Reading a minibinder interface on an enamine/imine deaminase

The target is an enamine/imine deaminase, or possibly one domain of it: MSNRINISSGSEWEPKIGYSRAVRIGNQVAVSGTTAPGETLNDQTRAALDTIKAALEEAGASLGDVIRTRMYLRDMSQWEQAALAHGEVFGDIRPATTILEVSSLIDPALLIEIEADAVLS

The starting design is a 72-residue minibinder: GLLFRRVVENPDGSRWVVLIQRSLRSTPSDPRFVLFEVRYPPGSKRPEDGFVFKRISLEEAERVIREVEAAR

Modelled complex:
Amino acid sequence: MSNRINISSGSEWEPKIGYSRAVRIGNQVAVSGTTAPGETLNDQTRAALDTIKAALEEAGASLGDVIRTRMYLRDMSQWEQAALAHGEVFGDIRPATTILEVSSLIDPALLIEIEADAVLS
Amino acid sequence: GLLFRRVVENPDGSRWVVLIQRSLRSTPSDPRFVLFEVRYPPGSKRPEDGFVFKRISLEEAERVIREVEAAR
């Protein structure tokens, strides 16, 4: 029997629109799309990955368990900035990764949103 | 965060993108950085093979910055 654990960020929006920071069932963890403040795309990417790392740890996982990342950029011409931050974190882990350009994120100041999936061994 | 970002556009239209950020392994007593370099042929949105991604010292970061600034 796989137990379900919903990890909360504490946001009042979680119960209102029905989402969690992360969800673990058995050995699988899904981390919700994560954004963070920062002046540049590189800054926001680094901060978002830090938030994802913390959510994984709260679920009993680590960055080393990550098998999938998806990066949603507002401006693909800046992809190098995201790639640099992602590469420093995941250079030895090398998850299956997708990078896409999207027309908008929930807040105009946000340049990137990242989701991650992990599987514990 | 990102310490240095420069796009150098050469007379032939090729581009050189250089990024340097403080490494997650950096400490106040041992500052470390990550260098990312990508080059694009003239008029191309597709980068050339052989991009650079490596961890560097403060001295190396300063050297790269000087080289990029001199290439303007």
């Amino acid at each position: 029997m796989s137990n379900r654990i919903n990890i909360s960020s504490g946001s009042e929006w979680e119960p209102k629109i029905g989402y969690s920071r992360a969800v673990r069932i058995g050995n699988q963890v899904a981390v919700s799309g994560t954004t963070a403040p920062g002046e540049t795309l590189n800054d926001q990417t680094r901060a978002a990955l830090d938030t994802i790392k913390a959510a994984l740890e709260e679920a009993g996982a680590s960055l080393g368990d990550v098998i999938r990342t998806r990066m949603y950029l507002r401006d693909m011409s800046q992809w190098e900035q995201a790639a640099l931050a992602h590469g420093e974190v995941f250079g030895d882990i090398r998850p299956a990764t997708t990078i896409l350009e999207v027309s908008s994120l929930i807040d105009p100041a946000l340049l990137i949103e990242i989701e991650a999936d992990a599987v514990l061994s | 965060g990102l310490l240095f970002r420069r796009v150098v556009e050469n007379p032939d239209g090729s581009r050189w993108v250089v990024l340097i950020q403080r490494s997650l392994r950096s400490t106040p007593s041992d500052p470390r950085f990550v260098l990312f370099e990508v080059r694009y042929p003239p008029g191309s949105k597709r980068p050339e093979d052989g991009f650079v991604f490596k961890r560097i010292s403060l001295e190396e970061a300063e050297r790269v910055i000087r080289e990029v600034e001199a290439a303007r």

The target site is mostly helical. One part comprises N42, D43 and R46, with T40 in a nearby loop. The other runs from W79 to V89, where the hydrophobic W79, A83 and L84 mix with the polar E80, Q81 and E88. The binder meets this surface with a four-stranded sheet and its loops.

All structures and binding outcomes here are predicted by computer, and none is measured. Each variant is made from, and compared with, the best design so far, called the incumbent. Mutation positions always refer to the binder.

1. Is the variant with V to A at position 34 and F to L at position 53 a gain, a loss or neutral for binding? Neutral, as predicted. In the third strand, V34 rests against the target's L84 and E88, which alanine only grazes. In the fourth, leucine keeps phenylalanine's contacts with target L84 and G87. Elsewhere, the binder's F36 reaches target A83 and its R55 forms a salt bridge with target E88, while its Q21 loses a hydrogen bond to that glutamate. These changes may offset one another. The starting design remains the incumbent.

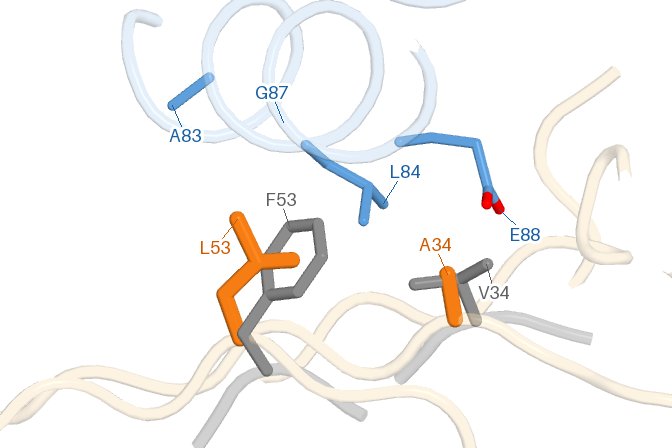
V to A at position 34 and F to L at position 53, with old side chains in gray, new ones in orange and target A83, L84, G87 and E88 in blue. Here and below, any dashes link polar atoms that lie close in one sampled model; the description keeps to bonds found in a majority of the models.

2. With Q to Y at position 21 and F to Y at position 53, is binding tightened or loosened? Loosened, by the look of the prediction. The binder's Q21, in the second strand, hydrogen-bonds to target N42 and E88 and leans on L84, while its F53 covers target L84 and G87. With both tyrosines present, the binder cannot be placed reliably, so the new contacts are unknown. Either mutation could be responsible, and neither is kept.

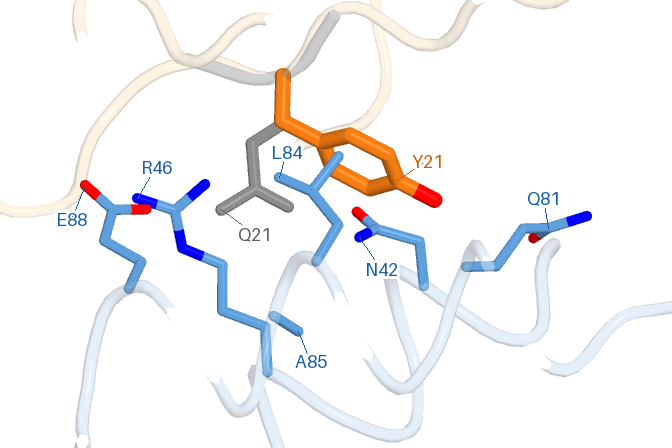
Q to Y at position 21 near target N42, L84 and E88, with the variant laid onto the earlier design's pose.

3. How does the variant with only V to A at position 34 stack up against the incumbent? Roughly level in predicted binding. Alanine again gives up most of valine's contact with target L84 and E88. The binder's F36, R55 and Q21 change as in the first variant, and its P47 now meets target W79. Valine's extra bulk seems dispensable, perhaps because other contacts compensate. With no advantage to alanine, V34 stays.

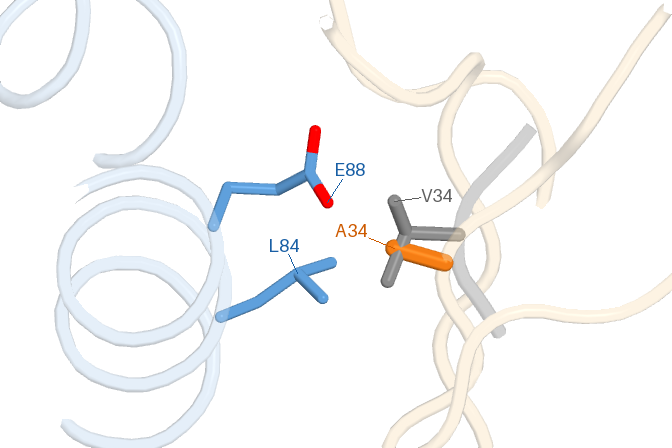
V to A at position 34, beside target L84 and E88.

4. Does F to H at position 53 count as a gain, a loss or neutral? A predicted loss in binding. Phenylalanine lies over target L84 and G87, and with histidine no dependable binding arrangement emerges. A leucine next to a glycine offers a side chain little to hydrogen-bond with, so a polar ring may give up water without being repaid. That would fit the tolerance of nonpolar leucine in the first variant. F53 is retained.

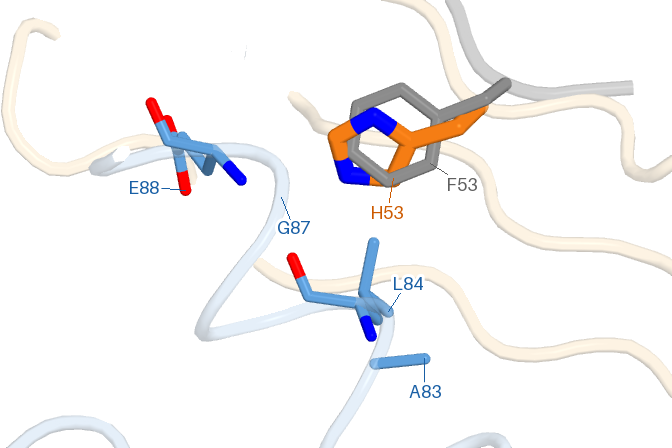
F to H at position 53 near target L84 and G87, with the variant laid onto the earlier design's pose.

5. Does Q to Y at position 21, on its own, tighten or loosen binding? The prediction points to loosening. Glutamine links target N42 and E88 across L84, whereas tyrosine leaves the binder's position uncertain. A slender amide can both donate and accept hydrogen bonds, and a large rigid ring probably cannot fit the same space. This mutation suffices for a setback, so the second variant says little about tyrosine at position 53. Q21 stays.

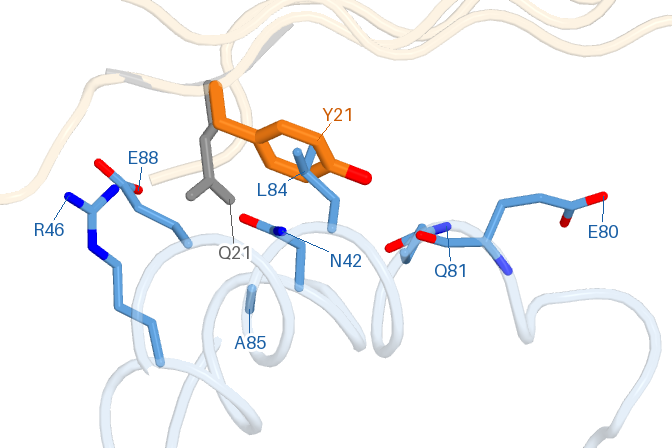
Q to Y at position 21 near target N42, L84 and E88, shown with the variant superimposed on the earlier design's pose.

6. Where does L to F at position 19 stand against the incumbent? Behind it in predicted binding. From the second strand, L19 nestles against target E80, Q81 and L84. Phenylalanine is also hydrophobic, yet it yields no trustworthy model of the complex. Shape is the likely problem, since a broad, flat ring may crowd a spot that suits a branched leucine. The mutation is dropped.

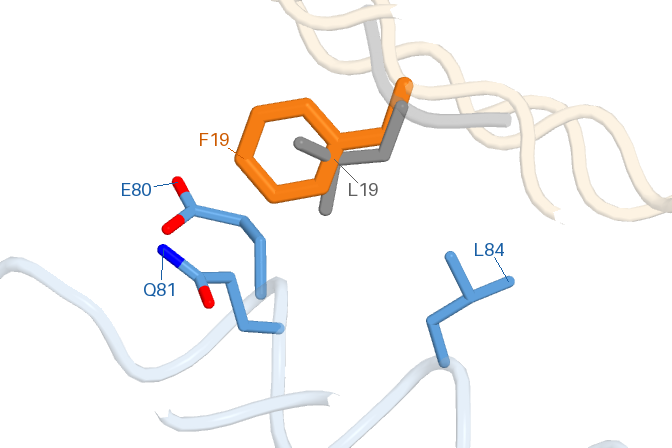
L to F at position 19, with target E80, Q81 and L84.

7. Is R to V at position 22 a gain, a loss or neutral? A large gain in predicted binding. This second-strand residue hydrogen-bonds to target R46 through its backbone both before and after, so the contacts do not explain the result. Valine favors strand geometry and may steady the segment, and removing a positive charge near the target's arginine may also ease repulsion. This variant becomes the incumbent, and V22 is carried forward.

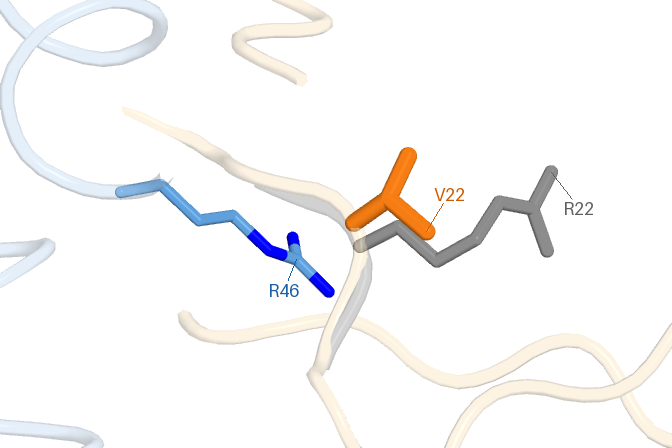
R to V at position 22, next to target R46.

8. With Y to K at position 40, is binding tightened or loosened? Greatly loosened, according to the model. The binder's Y40, in the third strand, hydrogen-bonds to target W79 and E80. Lysine might seem a natural partner for the glutamate, but the variant has no convincing placement on the target. Tyrosine holds its hydroxyl at the end of a rigid ring, a geometry that a flexible charged chain probably cannot reproduce. Y40 stays.

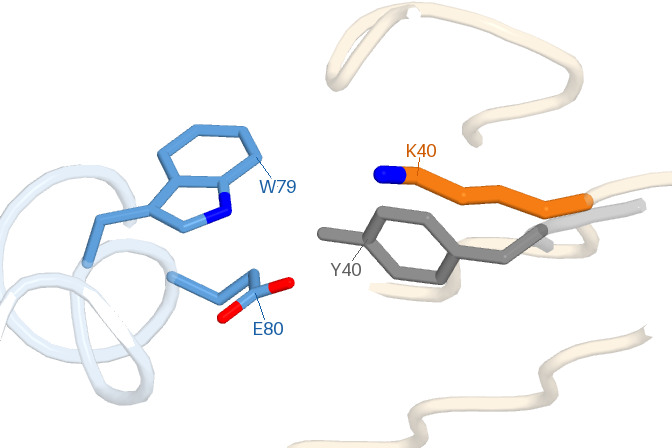
Y to K at position 40, with target W79 and E80.

9. How does V to L at position 8 compare with the incumbent? It falls behind in predicted binding. Neither side chain at this first-strand position makes lasting contact with the target, so the interface offers no explanation. An effect on the binder's own fold is possible, as leucine is larger and less inclined to form strands. V8 is retained.

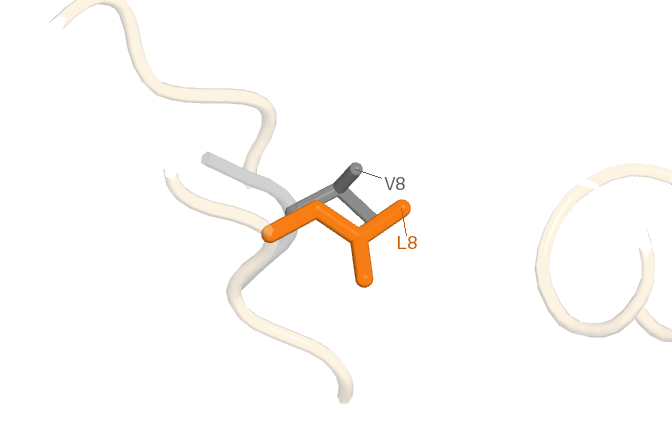
V to L at position 8, with no target residue close enough to be drawn.

10. Do S to Y at position 23 and Y to V at position 40 add up to a gain, a loss or neither? A large predicted loss in binding. The binder's loop residue S23 hydrogen-bonds to target E88 and, through its backbone, to R46, while its Y40 bonds to target W79 and E80. The variant cannot be positioned with confidence. Tyrosine may crowd the loop, and valine has no side-chain group for hydrogen bonding, but the two effects cannot be separated. Both mutations are discarded.

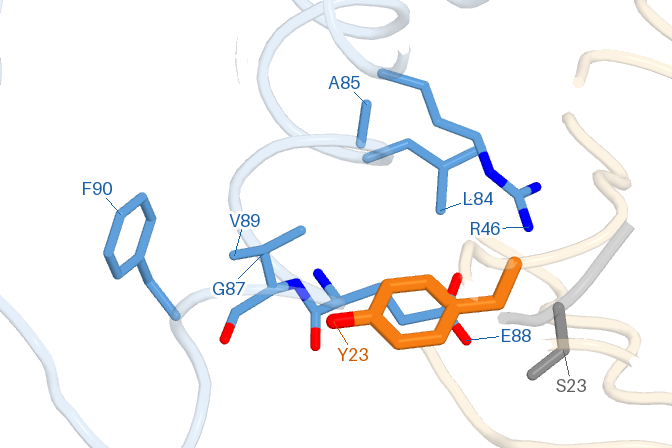
S to Y at position 23 near target R46 and E88, with the variant laid onto the earlier design's pose.

11. Does V to L at position 38 tighten or loosen binding? It tightens it, by the look of the prediction. Valine, in the third strand, only brushes target E80. Leucine extends one carbon farther and settles against both W79 and E80 of the target. It probably fills a gap, burying nonpolar surface beside the tryptophan ring and the glutamate's carbon chain. L38 joins V22 in the new incumbent.

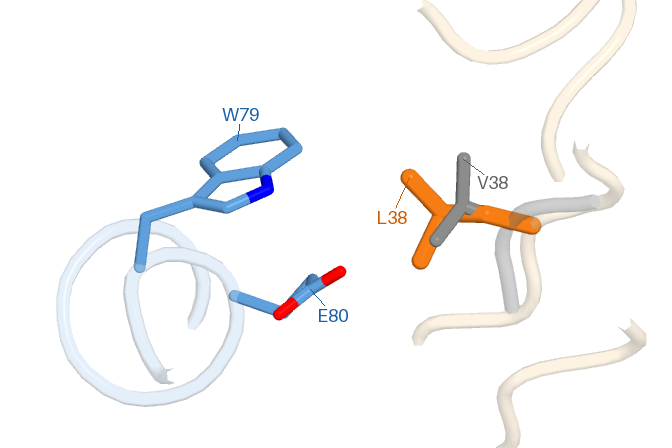
V to L at position 38, beside target W79 and E80.

12. How does the variant with L to A at position 2 stack up? Far behind the incumbent in predicted binding. In the binder's opening loop, L2 tucks against target T40, N42 and Q81, with backbone hydrogen bonds to N42 and D43. Alanine holds none of these contacts. The binder's G1 picks up a backbone bond to target D43 and its L3 meets Q81, but its Q21 loses hold of target L84 and E88. Leucine appears to anchor this end of the interface, and it stays.

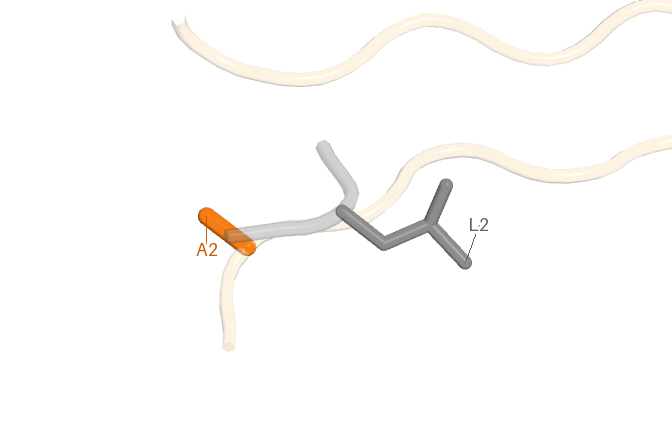
L to A at position 2, with the old binder laid onto the new pose and no target residue close enough to be drawn.

13. Is L to V at position 2 a gain, a loss or neutral? The predicted loss in binding is large. Valine still touches target N42, but leucine's contacts with T40 and Q81 disappear, along with its backbone hydrogen bonds. The binder's G1 again bonds to target D43, evidently without making up the difference. Valine's shorter reach may keep the loop from seating properly. The incumbent keeps L2.

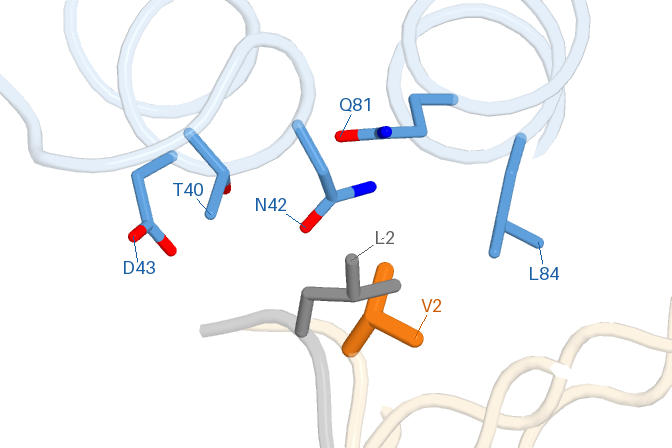
L to V at position 2, among target T40, N42, D43 and Q81.

14. With R to H at position 5 and E to D at position 48, is binding tightened or loosened? Tightened, the model suggests. In the first strand, R5 lies against target Q81, and histidine keeps that contact while adding a hydrogen bond, for which its ring nitrogens are well suited. Loop position 48 has no persistent target contact with either acid, though the binder's neighboring P47 now meets target W79. The new bond is a plausible contributor, but neither mutation is tested alone. Both enter the incumbent.

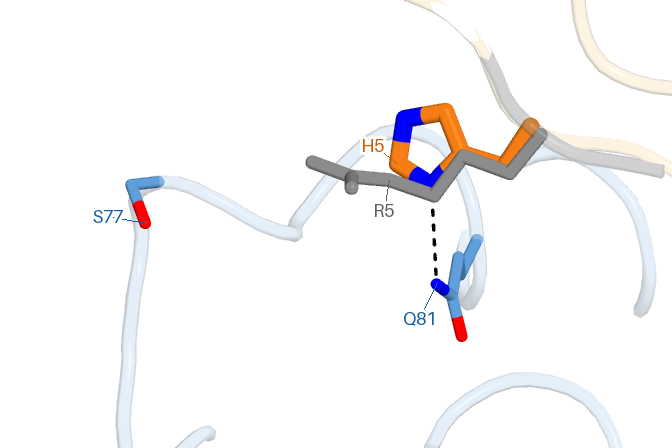
R to H at position 5, with target S77 and Q81.

15. How does Q to Y at position 21 fare against the present incumbent? Far behind it in predicted binding. Glutamine still bonds to target N42 and E88 and rests on L84, and tyrosine again leaves the complex without a reliable arrangement. The mutations adopted since the fifth variant do not appear to make room for the ring. Q21 stays.

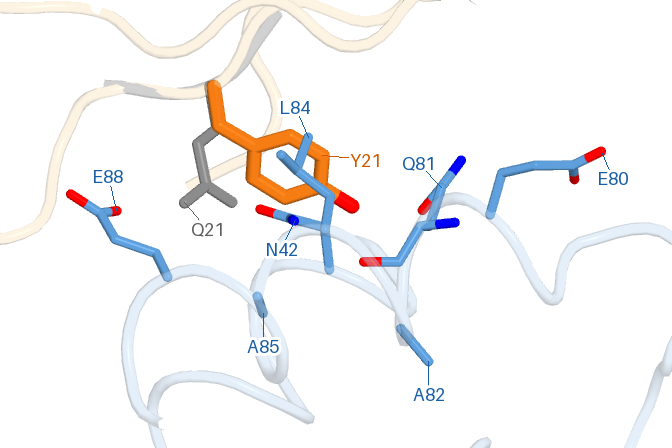
Q to Y at position 21 near target N42, L84 and E88, with the variant placed on the earlier design's pose.

16. Does L to Y at position 2 bring a gain, a loss or no change? A large loss in predicted binding. Leucine fits among target T40, N42 and Q81 and bonds through its backbone to N42 and D43, but tyrosine maintains no contact with the target. Taken with alanine and valine, this suggests a niche with narrow limits on size and shape. The mutation is not kept.

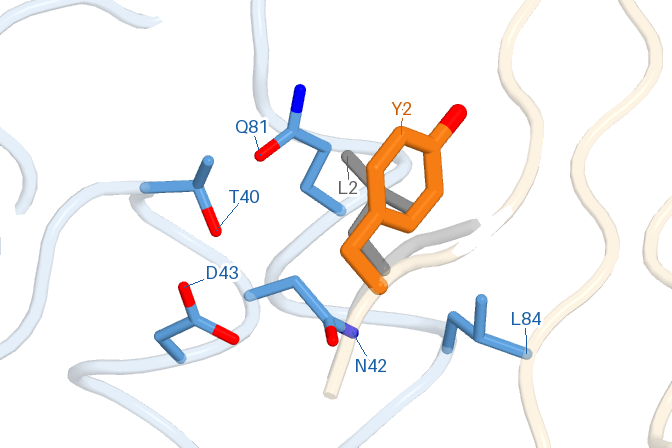
L to Y at position 2, with target T40, N42, D43 and Q81.

17. Does L to M at position 24 tighten or loosen binding? Seemingly neither, as modelled. Both side chains at this loop position lie against target R46, E88 and V89, and the backbone hydrogen bond to E88 persists. Methionine is similar in size and hydrophobicity, so it probably does the same job. The incumbent keeps L24.

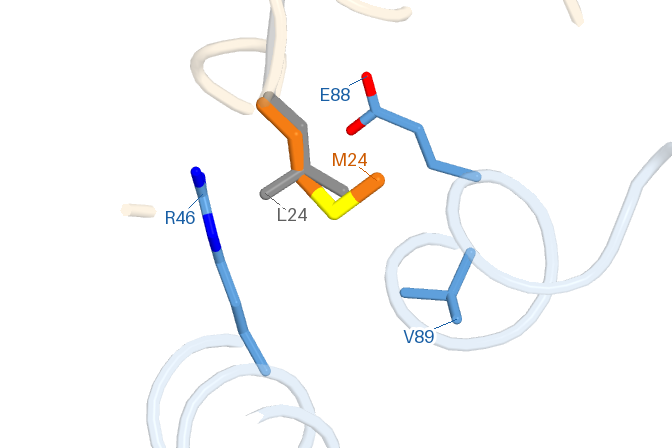
L to M at position 24, beside target R46, E88 and V89.

The best design overall is the fourteenth variant, which carries R to H at position 5, R to V at position 22, V to L at position 38 and E to D at position 48. Its interface is modelled with confidence, and its predicted binding is far better than that of the start.

Its sequence is: GLLFHRVVENPDGSRWVVLIQVSLRSTPSDPRFVLFELRYPPGSKRPDDGFVFKRISLEEAERVIREVEAAR

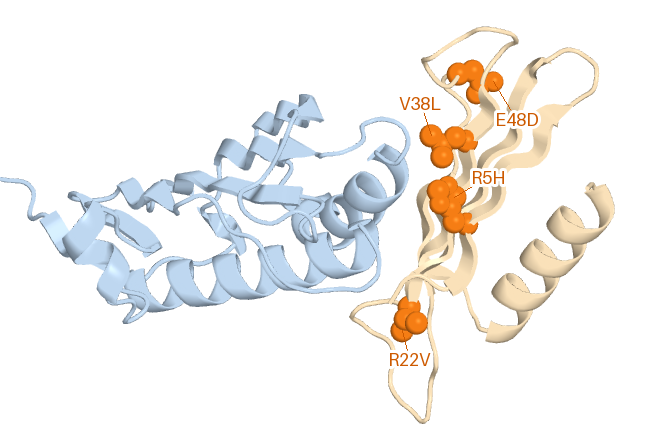
The whole final complex, with the target in pale blue, the binder in pale orange and the side chains that differ from the start as orange spheres.

What does this target want from a binder? The predictions favor nonpolar side chains of well-matched size: leucine at position 2 among target T40, N42 and Q81, at position 19 against E80 and Q81, and at position 38 against W79 and E80. Position 53 suits phenylalanine over target L84 and G87, and position 24 accepts leucine or methionine. The binder's F36 also spans target W79, E80 and L84, though it is never varied. Position 34 tolerates either valine or alanine.

For polar contacts, the predictions favor glutamine at position 21 between target N42 and E88, and tyrosine at position 40 for W79 and E80. Valine is strongly preferred to arginine at position 22, where the backbone bonds to target R46. Histidine at position 5, facing target Q81, is supported only together with aspartate at position 48, and serine at position 23, bonded to target E88, is never changed alone.

The predictions argue against smaller residues or tyrosine at position 2, phenylalanine at 19, tyrosine at 21, lysine at 40, histidine at 53 and, away from the interface, leucine at 8. Added bulk is favored at position 38, where valine falls short of the target, and seems costly where a side chain already fits.